Nanobody design against a bacterial plasmid stabilization system protein

The surface that the binder covers spans strands, loops and a helical stretch near the C terminus of the target, a bacterial plasmid stabilization system protein. It is rich in arginine, lysine and aromatic side chains. All structures and binding outcomes here are predictions, with no affinity measurements behind them.

Target sequence: MIVEFRKSFEKDLSKIKDETILQRIQKVIEEVENAENIGELSNIKKLKTDGDYYRIRVGDYRIGLKISDNIFVFIRALPRKDIYRYFP

Starting nanobody: QVQLVESGGGLVQPGGSLRLSCAASGFTIRDSFMTWVRQAPGKGPEWIATIYPQGFTAYDDSTKGRFTISRDNAKNTLYLQMTSLKPEDTALYYCAKVKDPDDDNPIAEIEYRGPGTQVTVSS

Predicted structure:
Amino acid sequence: MIVEFRKSFEKDLSKIKDETILQRIQKVIEEVENAENIGELSNIKKLKTDGDYYRIRVGDYRIGLKISDNIFVFIRALPRKDIYRYFP
Amino acid sequence: QVQLVESGGGLVQPGGSLRLSCAASGFTIRDSFMTWVRQAPGKGPEWIATIYPQGFTAYDDSTKGRFTISRDNAKNTLYLQMTSLKPEDTALYYCAKVKDPDDDNPIAEIEYRGPGTQVTVSS
Repeated sequence: MIVEFRKSFEKDLSKIKDETILQRIQKVIEEVENAENIGELSNIKKLKTDGDYYRIRVGDYRIGLKISDNIFVFIRALPRKDIYRYFP
Repeated sequence: QVQLVESGGGLVQPGGSLRLSCAASGFTIRDSFMTWVRQAPGKGPEWIATIYPQGFTAYDDSTKGRFTISRDNAKNTLYLQMTSLKPEDTALYYCAKVKDPDDDNPIAEIEYRGPGTQVTVSS
């Protein structure tokens, strides 16, 4: 699958100090890049909002993304308690 | 000091429409996750819809397309526009302020709720 990263995602990652979470997020990105379809991904869920917004669970973090035309756009990487204040 | 007061419920025939209101005081709904929940006699609470601080809306599948959540930030008031009402929609409807919504359980962290307004759909 093709992946793209918004500046907001990169900024969010720069604020994460926990190296274990960062390594797990990196593995999630690699899993998305290597997947042939969304069904191969675990811990992903479509949000019940309008639009094609999804989240991937990584411990207490959530990765917010949009999926369009086989392109996964990574938008946010925030703690569960914060992500829905800023994402979608 | 926080208060939520619902209104607009009543008796309506199947296929009818109602608009519920929830007047909030003691906090600002613009900055909050605001939710409509319903509960029928003998059943658990059922999440209907949530409006996010940024204005995004999310709906349970059972009412999506028939119910619309909205807000008026200037009046600090939440709304639920209900159309194509069915007898199965009969319940006590209440609004709630949610602290941190959980995408697995949207009503897990209700901080405050109102007493509710009864909606009865009957011929």

Residues are numbered sequentially along each chain, not by an antibody scheme, and CDR1 to CDR3 are the binding loops of the 123-residue nanobody. Each candidate makes swaps in the working design, the best binder so far. The starting nanobody cannot be placed reliably on the target, so its contacts are unknown.

(1) The swaps p.Tyr52Trp/p.Gln54Leu enlarge one CDR2 aromatic and replace a nearby amide with a hydrocarbon. In the prediction, this variant looks like a worse binder than the working design. Its placement is also uncertain, so no contact explains the loss.

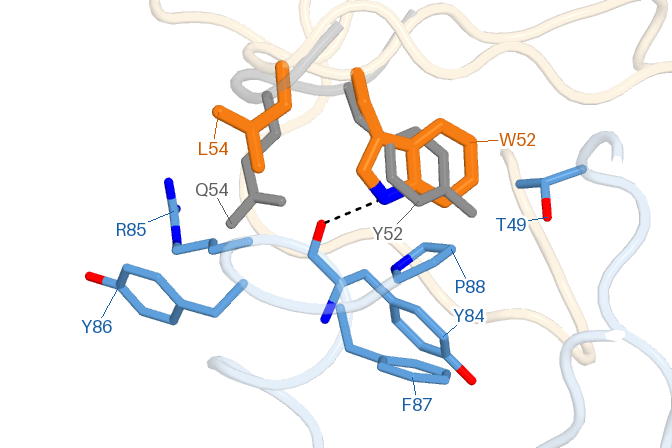
The swaps p.Tyr52Trp/p.Gln54Leu, with old side chains gray, new ones orange, and target residues including Thr49, Tyr84 and Tyr86 blue. Each close-up shows one of several predicted models, with close polar atoms joined by dashes; the discussion ignores those that don't recur across predictions.

(2) The swaps p.Phe56Tyr/p.Thr57Gln add a ring hydroxyl and a longer polar side chain to CDR2, at positions with no known partners. The predicted effect on affinity is detrimental. No dependable binding geometry emerges to suggest why.

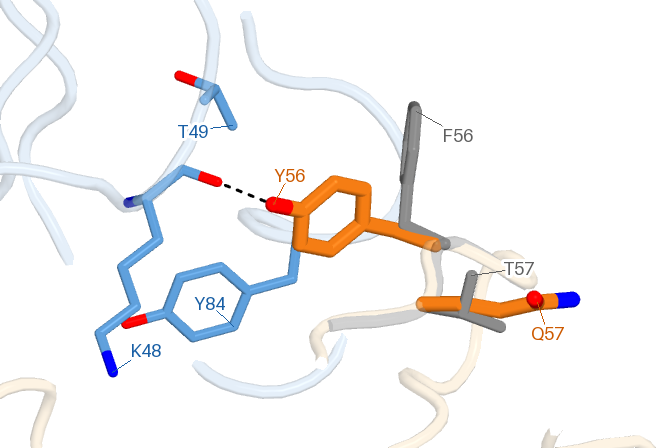
The swaps p.Phe56Tyr/p.Thr57Gln near target Lys48, Thr49 and Tyr84, with the old binder laid onto the new pose.

(3) The swaps p.Phe56Met/p.Asp103Tyr trade a CDR2 ring for a flexible chain and a CDR3 acid for a ring. For binding to the target, the pair is predicted to be harmful. The complex stays unresolved, and neither swap can be singled out.

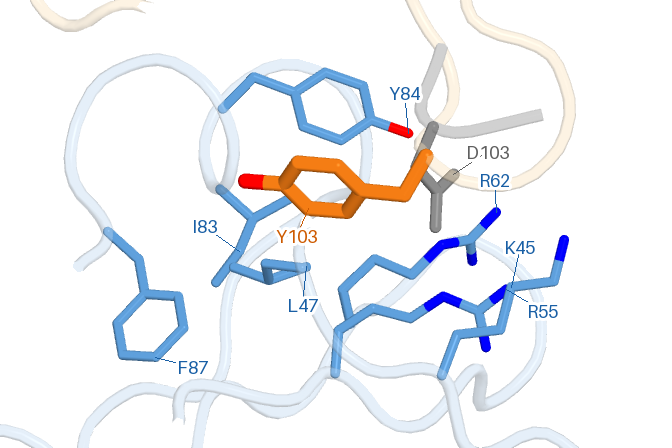
The swap p.Asp103Tyr with target Lys45, Arg55, Arg62 and Tyr84.

(4) The swap p.Phe33Leu replaces a CDR1 aromatic, its contacts unknown, with a smaller aliphatic side chain. The modelled variant looks like a better binder and becomes the working design. The nanobody now takes a well-defined position, with its Leu33 against target Tyr84. Leucine may fit beside that ring more easily than phenylalanine does.

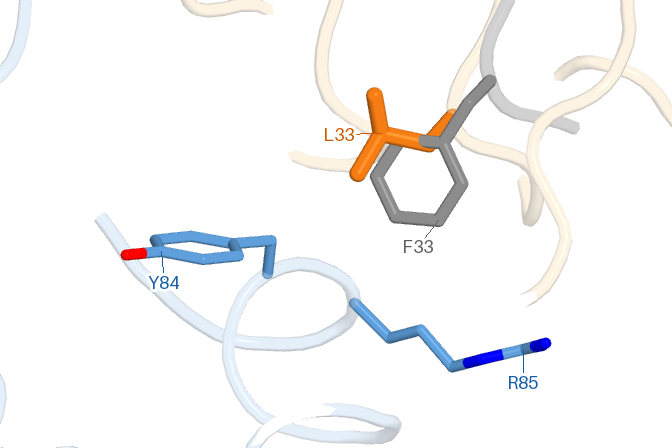
The swap p.Phe33Leu beside target Tyr84 and Arg85.

(5) The swaps p.Tyr52Arg/p.Asp103Asn alter two well-connected binder residues. Tyr52 rests against target Thr49, Tyr84 and Pro88. Asp103 forms salt bridges with target Arg55, Arg57 and Arg62, a hydrogen bond to Tyr84 and a backbone hydrogen bond to Lys45. The expected effect on affinity is strongly detrimental, and the defined pose is lost. Adding positive charge while removing an acid probably suits this basic surface poorly.

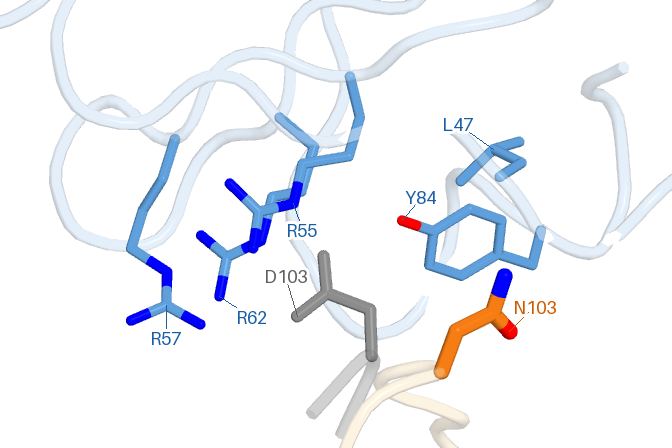
The swap p.Asp103Asn, laid onto the earlier pose, with target Arg55, Arg57 and Arg62.

(6) In p.Ala58Leu/p.Asp100Ser, the binder gives up a CDR2 alanine that sits against target Lys48 and Thr49, and a CDR3 aspartate that grazes target Arg80 and Lys81. For predicted binding, the pair is very harmful. No new contacts can be assigned; crowding at position 58 or the lost charge could be responsible.

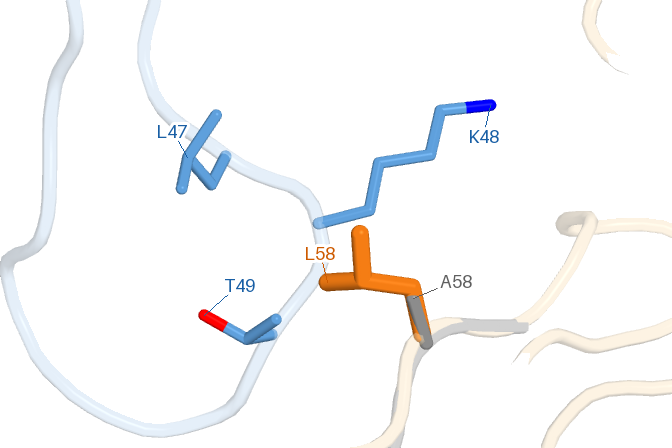
The swap p.Ala58Leu, laid onto the earlier pose, with target Leu47, Lys48 and Thr49.

(7) The swaps p.Tyr52Arg/p.Phe56Asn remove two CDR2 rings. Both touch target Thr49 and Pro88, with the first also reaching Tyr84 and the second Tyr53. The computed variant looks like a far worse binder than the working design and has no settled placement. An arginine may be unwelcome among the target's positive charges, though it is not tested alone.

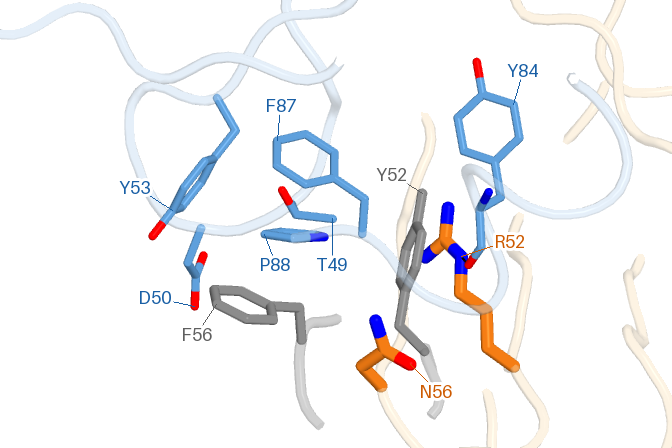
The swaps p.Tyr52Arg/p.Phe56Asn with target Thr49, Tyr53, Tyr84 and Pro88.

(8) The lone swap p.Asp103Tyr replaces the binder carboxylate that pairs with target Arg55, Arg57 and Arg62. The predicted effect on affinity is strongly detrimental, and the interface becomes uncertain. A bulky, neutral ring cannot form those salt bridges, which likely accounts for the loss.

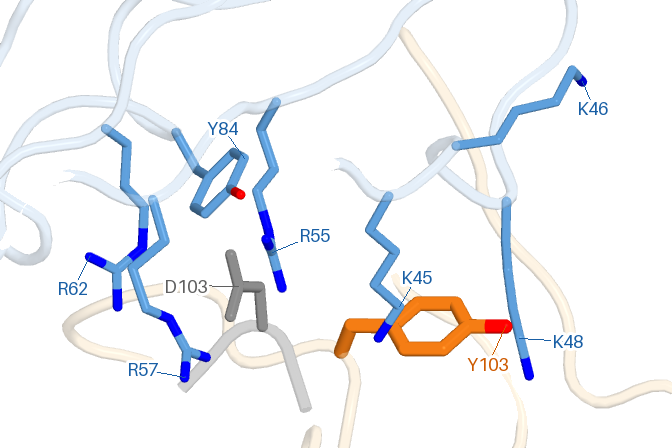
The swap p.Asp103Tyr, laid onto the earlier pose, with target Arg55, Arg57, Arg62 and Tyr84.

(9) The candidate p.Asp31Lys/p.Asp103Tyr removes the same arginine-bound acid and reverses the charge of a CDR1 residue with no lasting target contact. For binding, the combination is expected to be very harmful. No reliable pose remains, and the swap at position 103 could explain this by itself.

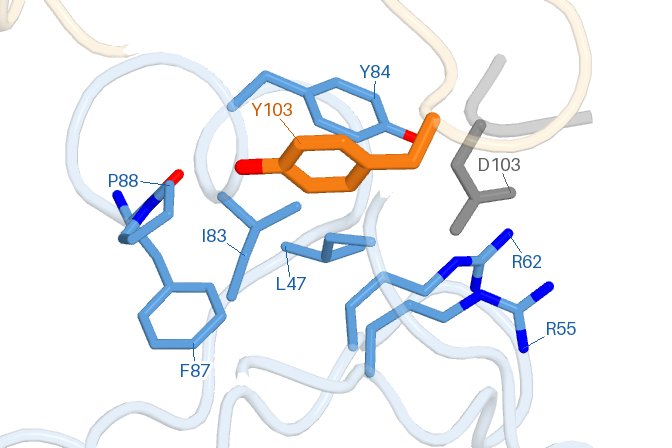
The swap p.Asp103Tyr with target Arg55, Arg62, Tyr84 and Phe87.

(10) The swap p.Ala58Tyr puts a large ring where a binder methyl group meets target Lys48 and Thr49. In the model, this variant looks like a far worse binder than the working design. Its contacts are undefined, but the target loop probably lies too close to admit a ring.

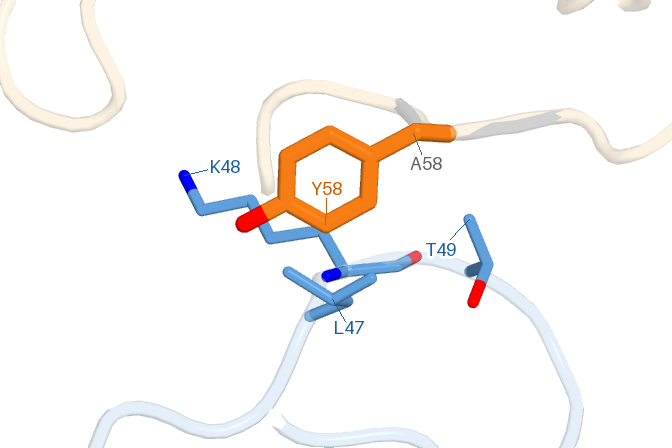
The swap p.Ala58Tyr, laid onto the earlier pose, with target Leu47, Lys48 and Thr49.

(11) The swap p.Gln54Leu removes a binder amide that hydrogen-bonds to the backbone of target Arg85 and Tyr86 and leans on Tyr86. No appreciable effect on affinity is expected, and the working design stays. Leucine keeps the Tyr86 contact without the hydrogen bonds, so nonpolar packing may roughly compensate for them.

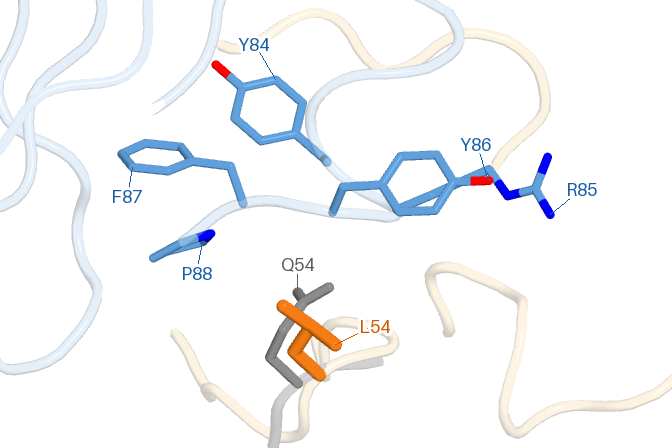
The swap p.Gln54Leu beside target Arg85 and Tyr86.

(12) The swaps p.Pro53Asp/p.Asp103Tyr replace a CDR2 proline lying against target Arg85, along with the acid held by the target's arginine cluster. For predicted binding, the pair is very harmful, and the pose is lost. A new acid in CDR2 apparently cannot make up for the one removed from CDR3.

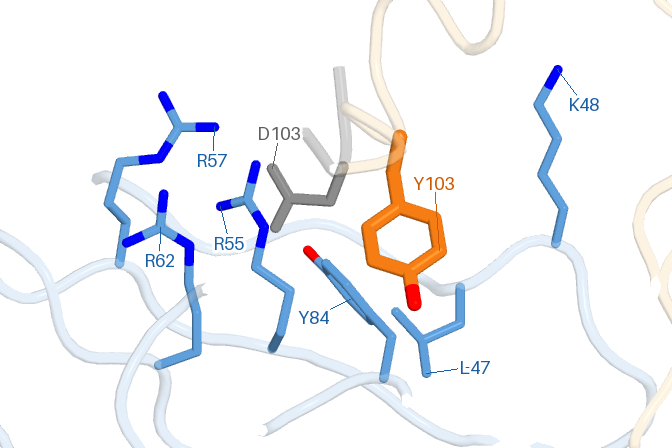
The swap p.Asp103Tyr with target Lys48, Arg55, Arg57 and Arg62.

(13) The swap p.Ala58Val modestly enlarges the binder side chain facing target Lys48 and Thr49. The modelled variant looks like a far worse binder than the working design and cannot be placed with confidence. Even a small branched side chain seems to exceed the available room.

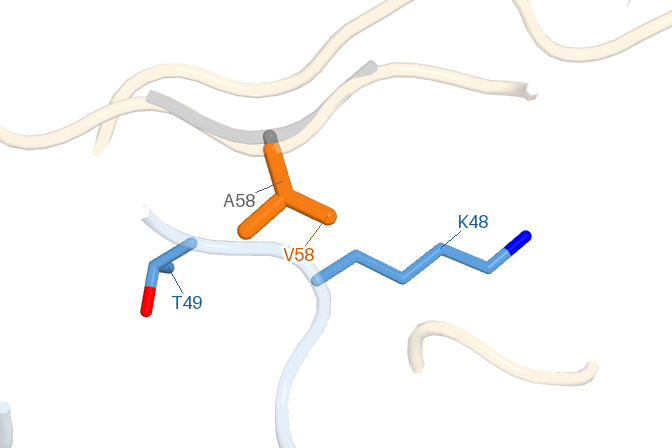
The swap p.Ala58Val, laid onto the earlier pose, with target Lys48 and Thr49.

(14) The swaps p.Asp31Phe/p.Ala58Ser put a ring at a CDR1 position without steady contacts and add a hydroxyl beside target Lys48 and Thr49. The computed effect on affinity is strongly detrimental, with no clear interface left. The hydroxyl may be poorly accommodated in a snug space, but the CDR1 swap could also be the cause.

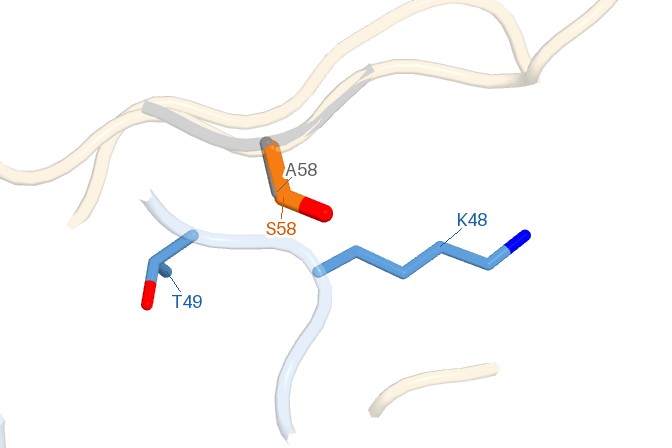
The swap p.Ala58Ser, laid onto the earlier pose, with target Lys48 and Thr49.

(15) In p.Phe56Asn/p.Lys99Ala, the binder exchanges a ring that touches target Thr49, Tyr53 and Pro88, and a CDR3 lysine that only brushes target Arg85. For binding, the pair is predicted to be harmful. The resulting geometry is uncertain, and the contacts do not show which swap matters.

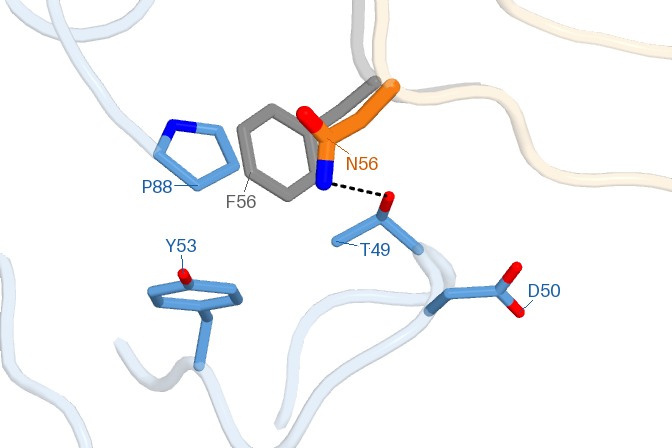
The swap p.Phe56Asn with target Thr49, Asp50, Tyr53 and Pro88.

(16) The swaps p.Phe56Asn/p.Tyr59Glu replace the same ring and a CDR2 tyrosine in marginal contact with target Lys48. In the prediction, this variant looks like a far worse binder than the working design and lacks a defined pose. The tyrosine might support the nanobody's own structure, but its slight target contact explains little.

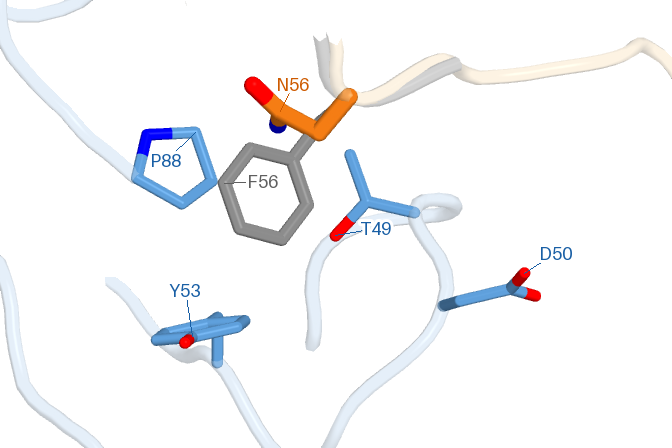
The swap p.Phe56Asn, laid onto the earlier pose, with target Thr49, Tyr53 and Pro88.

(17) The swaps p.Leu33Tyr/p.Asp102Glu put a ring where the binder's leucine meets target Tyr84 and lengthen a CDR3 acid that skims target Arg80. The expected effect on affinity is strongly detrimental. Placement is uncertain, as it is with phenylalanine at position 33, suggesting that aromatics fit poorly there, although the longer acid may contribute.

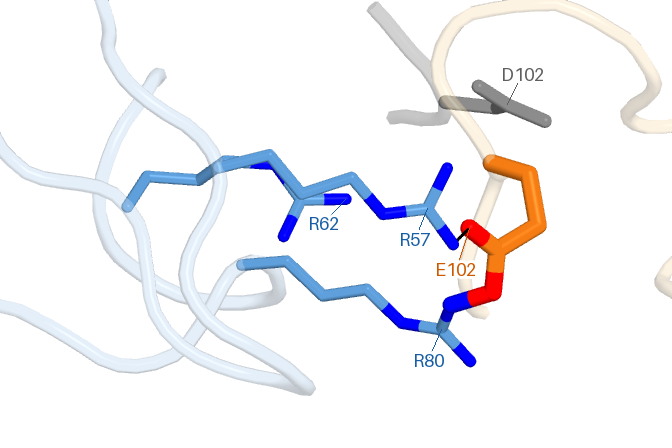
The swap p.Asp102Glu with target Arg57, Arg62 and Arg80.

(18) The swaps p.Gln54Leu/p.Phe56Asn replace the binder amide bonded to the backbone of target Arg85 and Tyr86, and the ring against target Thr49, Tyr53 and Pro88. For predicted binding, the pair is beneficial, and both swaps join Leu33 in the working design. Binder Leu54 lies against target Tyr86, while binder Asn56 keeps the Thr49 and Pro88 contacts and adds a hydrogen bond to the Pro88 backbone. Since p.Gln54Leu alone is neutral, that bond plausibly supplies the gain. Asn56 also appears in three poorer candidates, so its value may depend on the accompanying swaps.

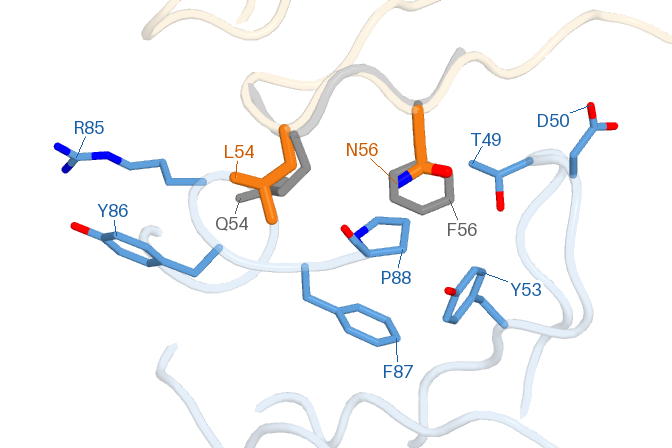
The swaps p.Gln54Leu/p.Phe56Asn with target Thr49, Tyr53, Tyr86 and Pro88.

(19) The swaps p.Pro101Met/p.Ala108Leu change a CDR3 proline that touches target Tyr84 and a CDR3 alanine with no persistent target contact. The computed variant looks like a far better binder, and both swaps are kept. Binder Met101 still meets Tyr84, and Leu108 has no steady partner on the target. The new contacts arise nearby: binder Asp100 settles against target Tyr84, and binder Asp102 gains a salt bridge with target Arg57 and packing with Arg62. The loop may rearrange to present its acids better, but neither swap can be credited alone.

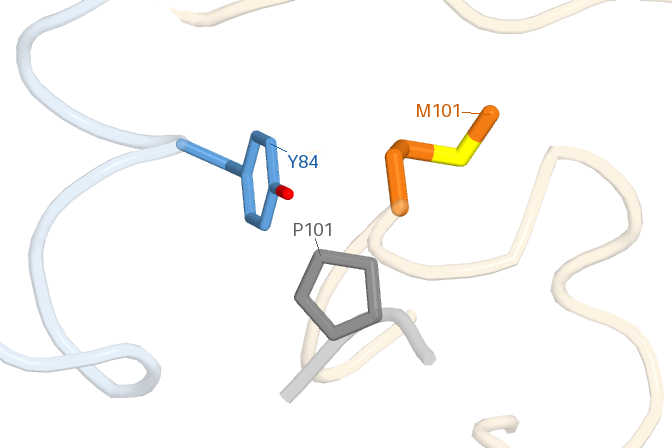
The swap p.Pro101Met beside target Tyr84.

The best design overall is candidate 19, which carries p.Phe33Leu/p.Gln54Leu/p.Phe56Asn/p.Pro101Met/p.Ala108Leu. It is predicted to bind far better than the starting nanobody, through a confidently modelled interface.

Final nanobody: QVQLVESGGGLVQPGGSLRLSCAASGFTIRDSLMTWVRQAPGKGPEWIATIYPLGNTAYDDSTKGRFTISRDNAKNTLYLQMTSLKPEDTALYYCAKVKDMDDDNPILEIEYRGPGTQVTVSS

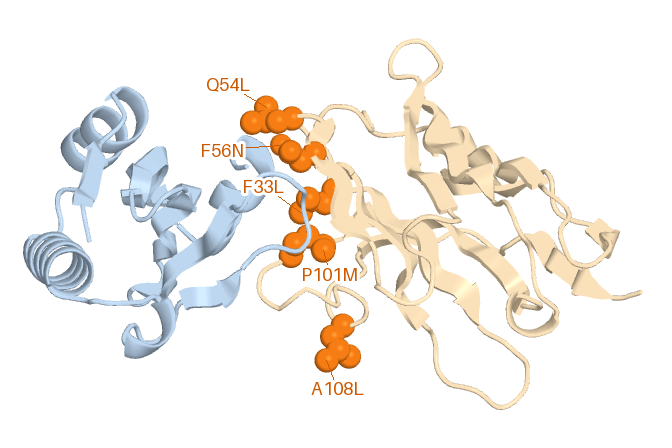
The whole final complex, with the target pale blue, the binder pale orange and side chains that differ from the start as orange spheres.

The predictions favor an acidic CDR3 facing the target's basic residues. In the final model, binder Asp102 is central, forming salt bridges with target Arg55, Arg57, Arg62 and Arg80 and a hydrogen bond to Tyr84. Binder Asp103 now pairs only with target Arg57, binder Asp104 with target Lys45, and binder Asp100 and Glu109 with target Arg80.

They also favor close, largely nonpolar packing around target Tyr84, supplied by binder Leu33, Tyr52 and Met101, the last tested only together with Leu108. Binder Pro53 and Leu54 cover target Arg85 and Tyr86, and alongside Leu54 a short amide at position 56 suits the backbone of target Pro88. Against target Lys48 and Thr49, binder position 58 is best left as alanine, with framework Trp47 also touching Lys48.

The clearest things to avoid in the binder are added bulk at position 58 and a neutral ring in place of Asp103. An aromatic at position 33 is also disfavored, as is replacing Tyr52 with arginine or tryptophan, though the evidence at position 52 comes only from paired swaps.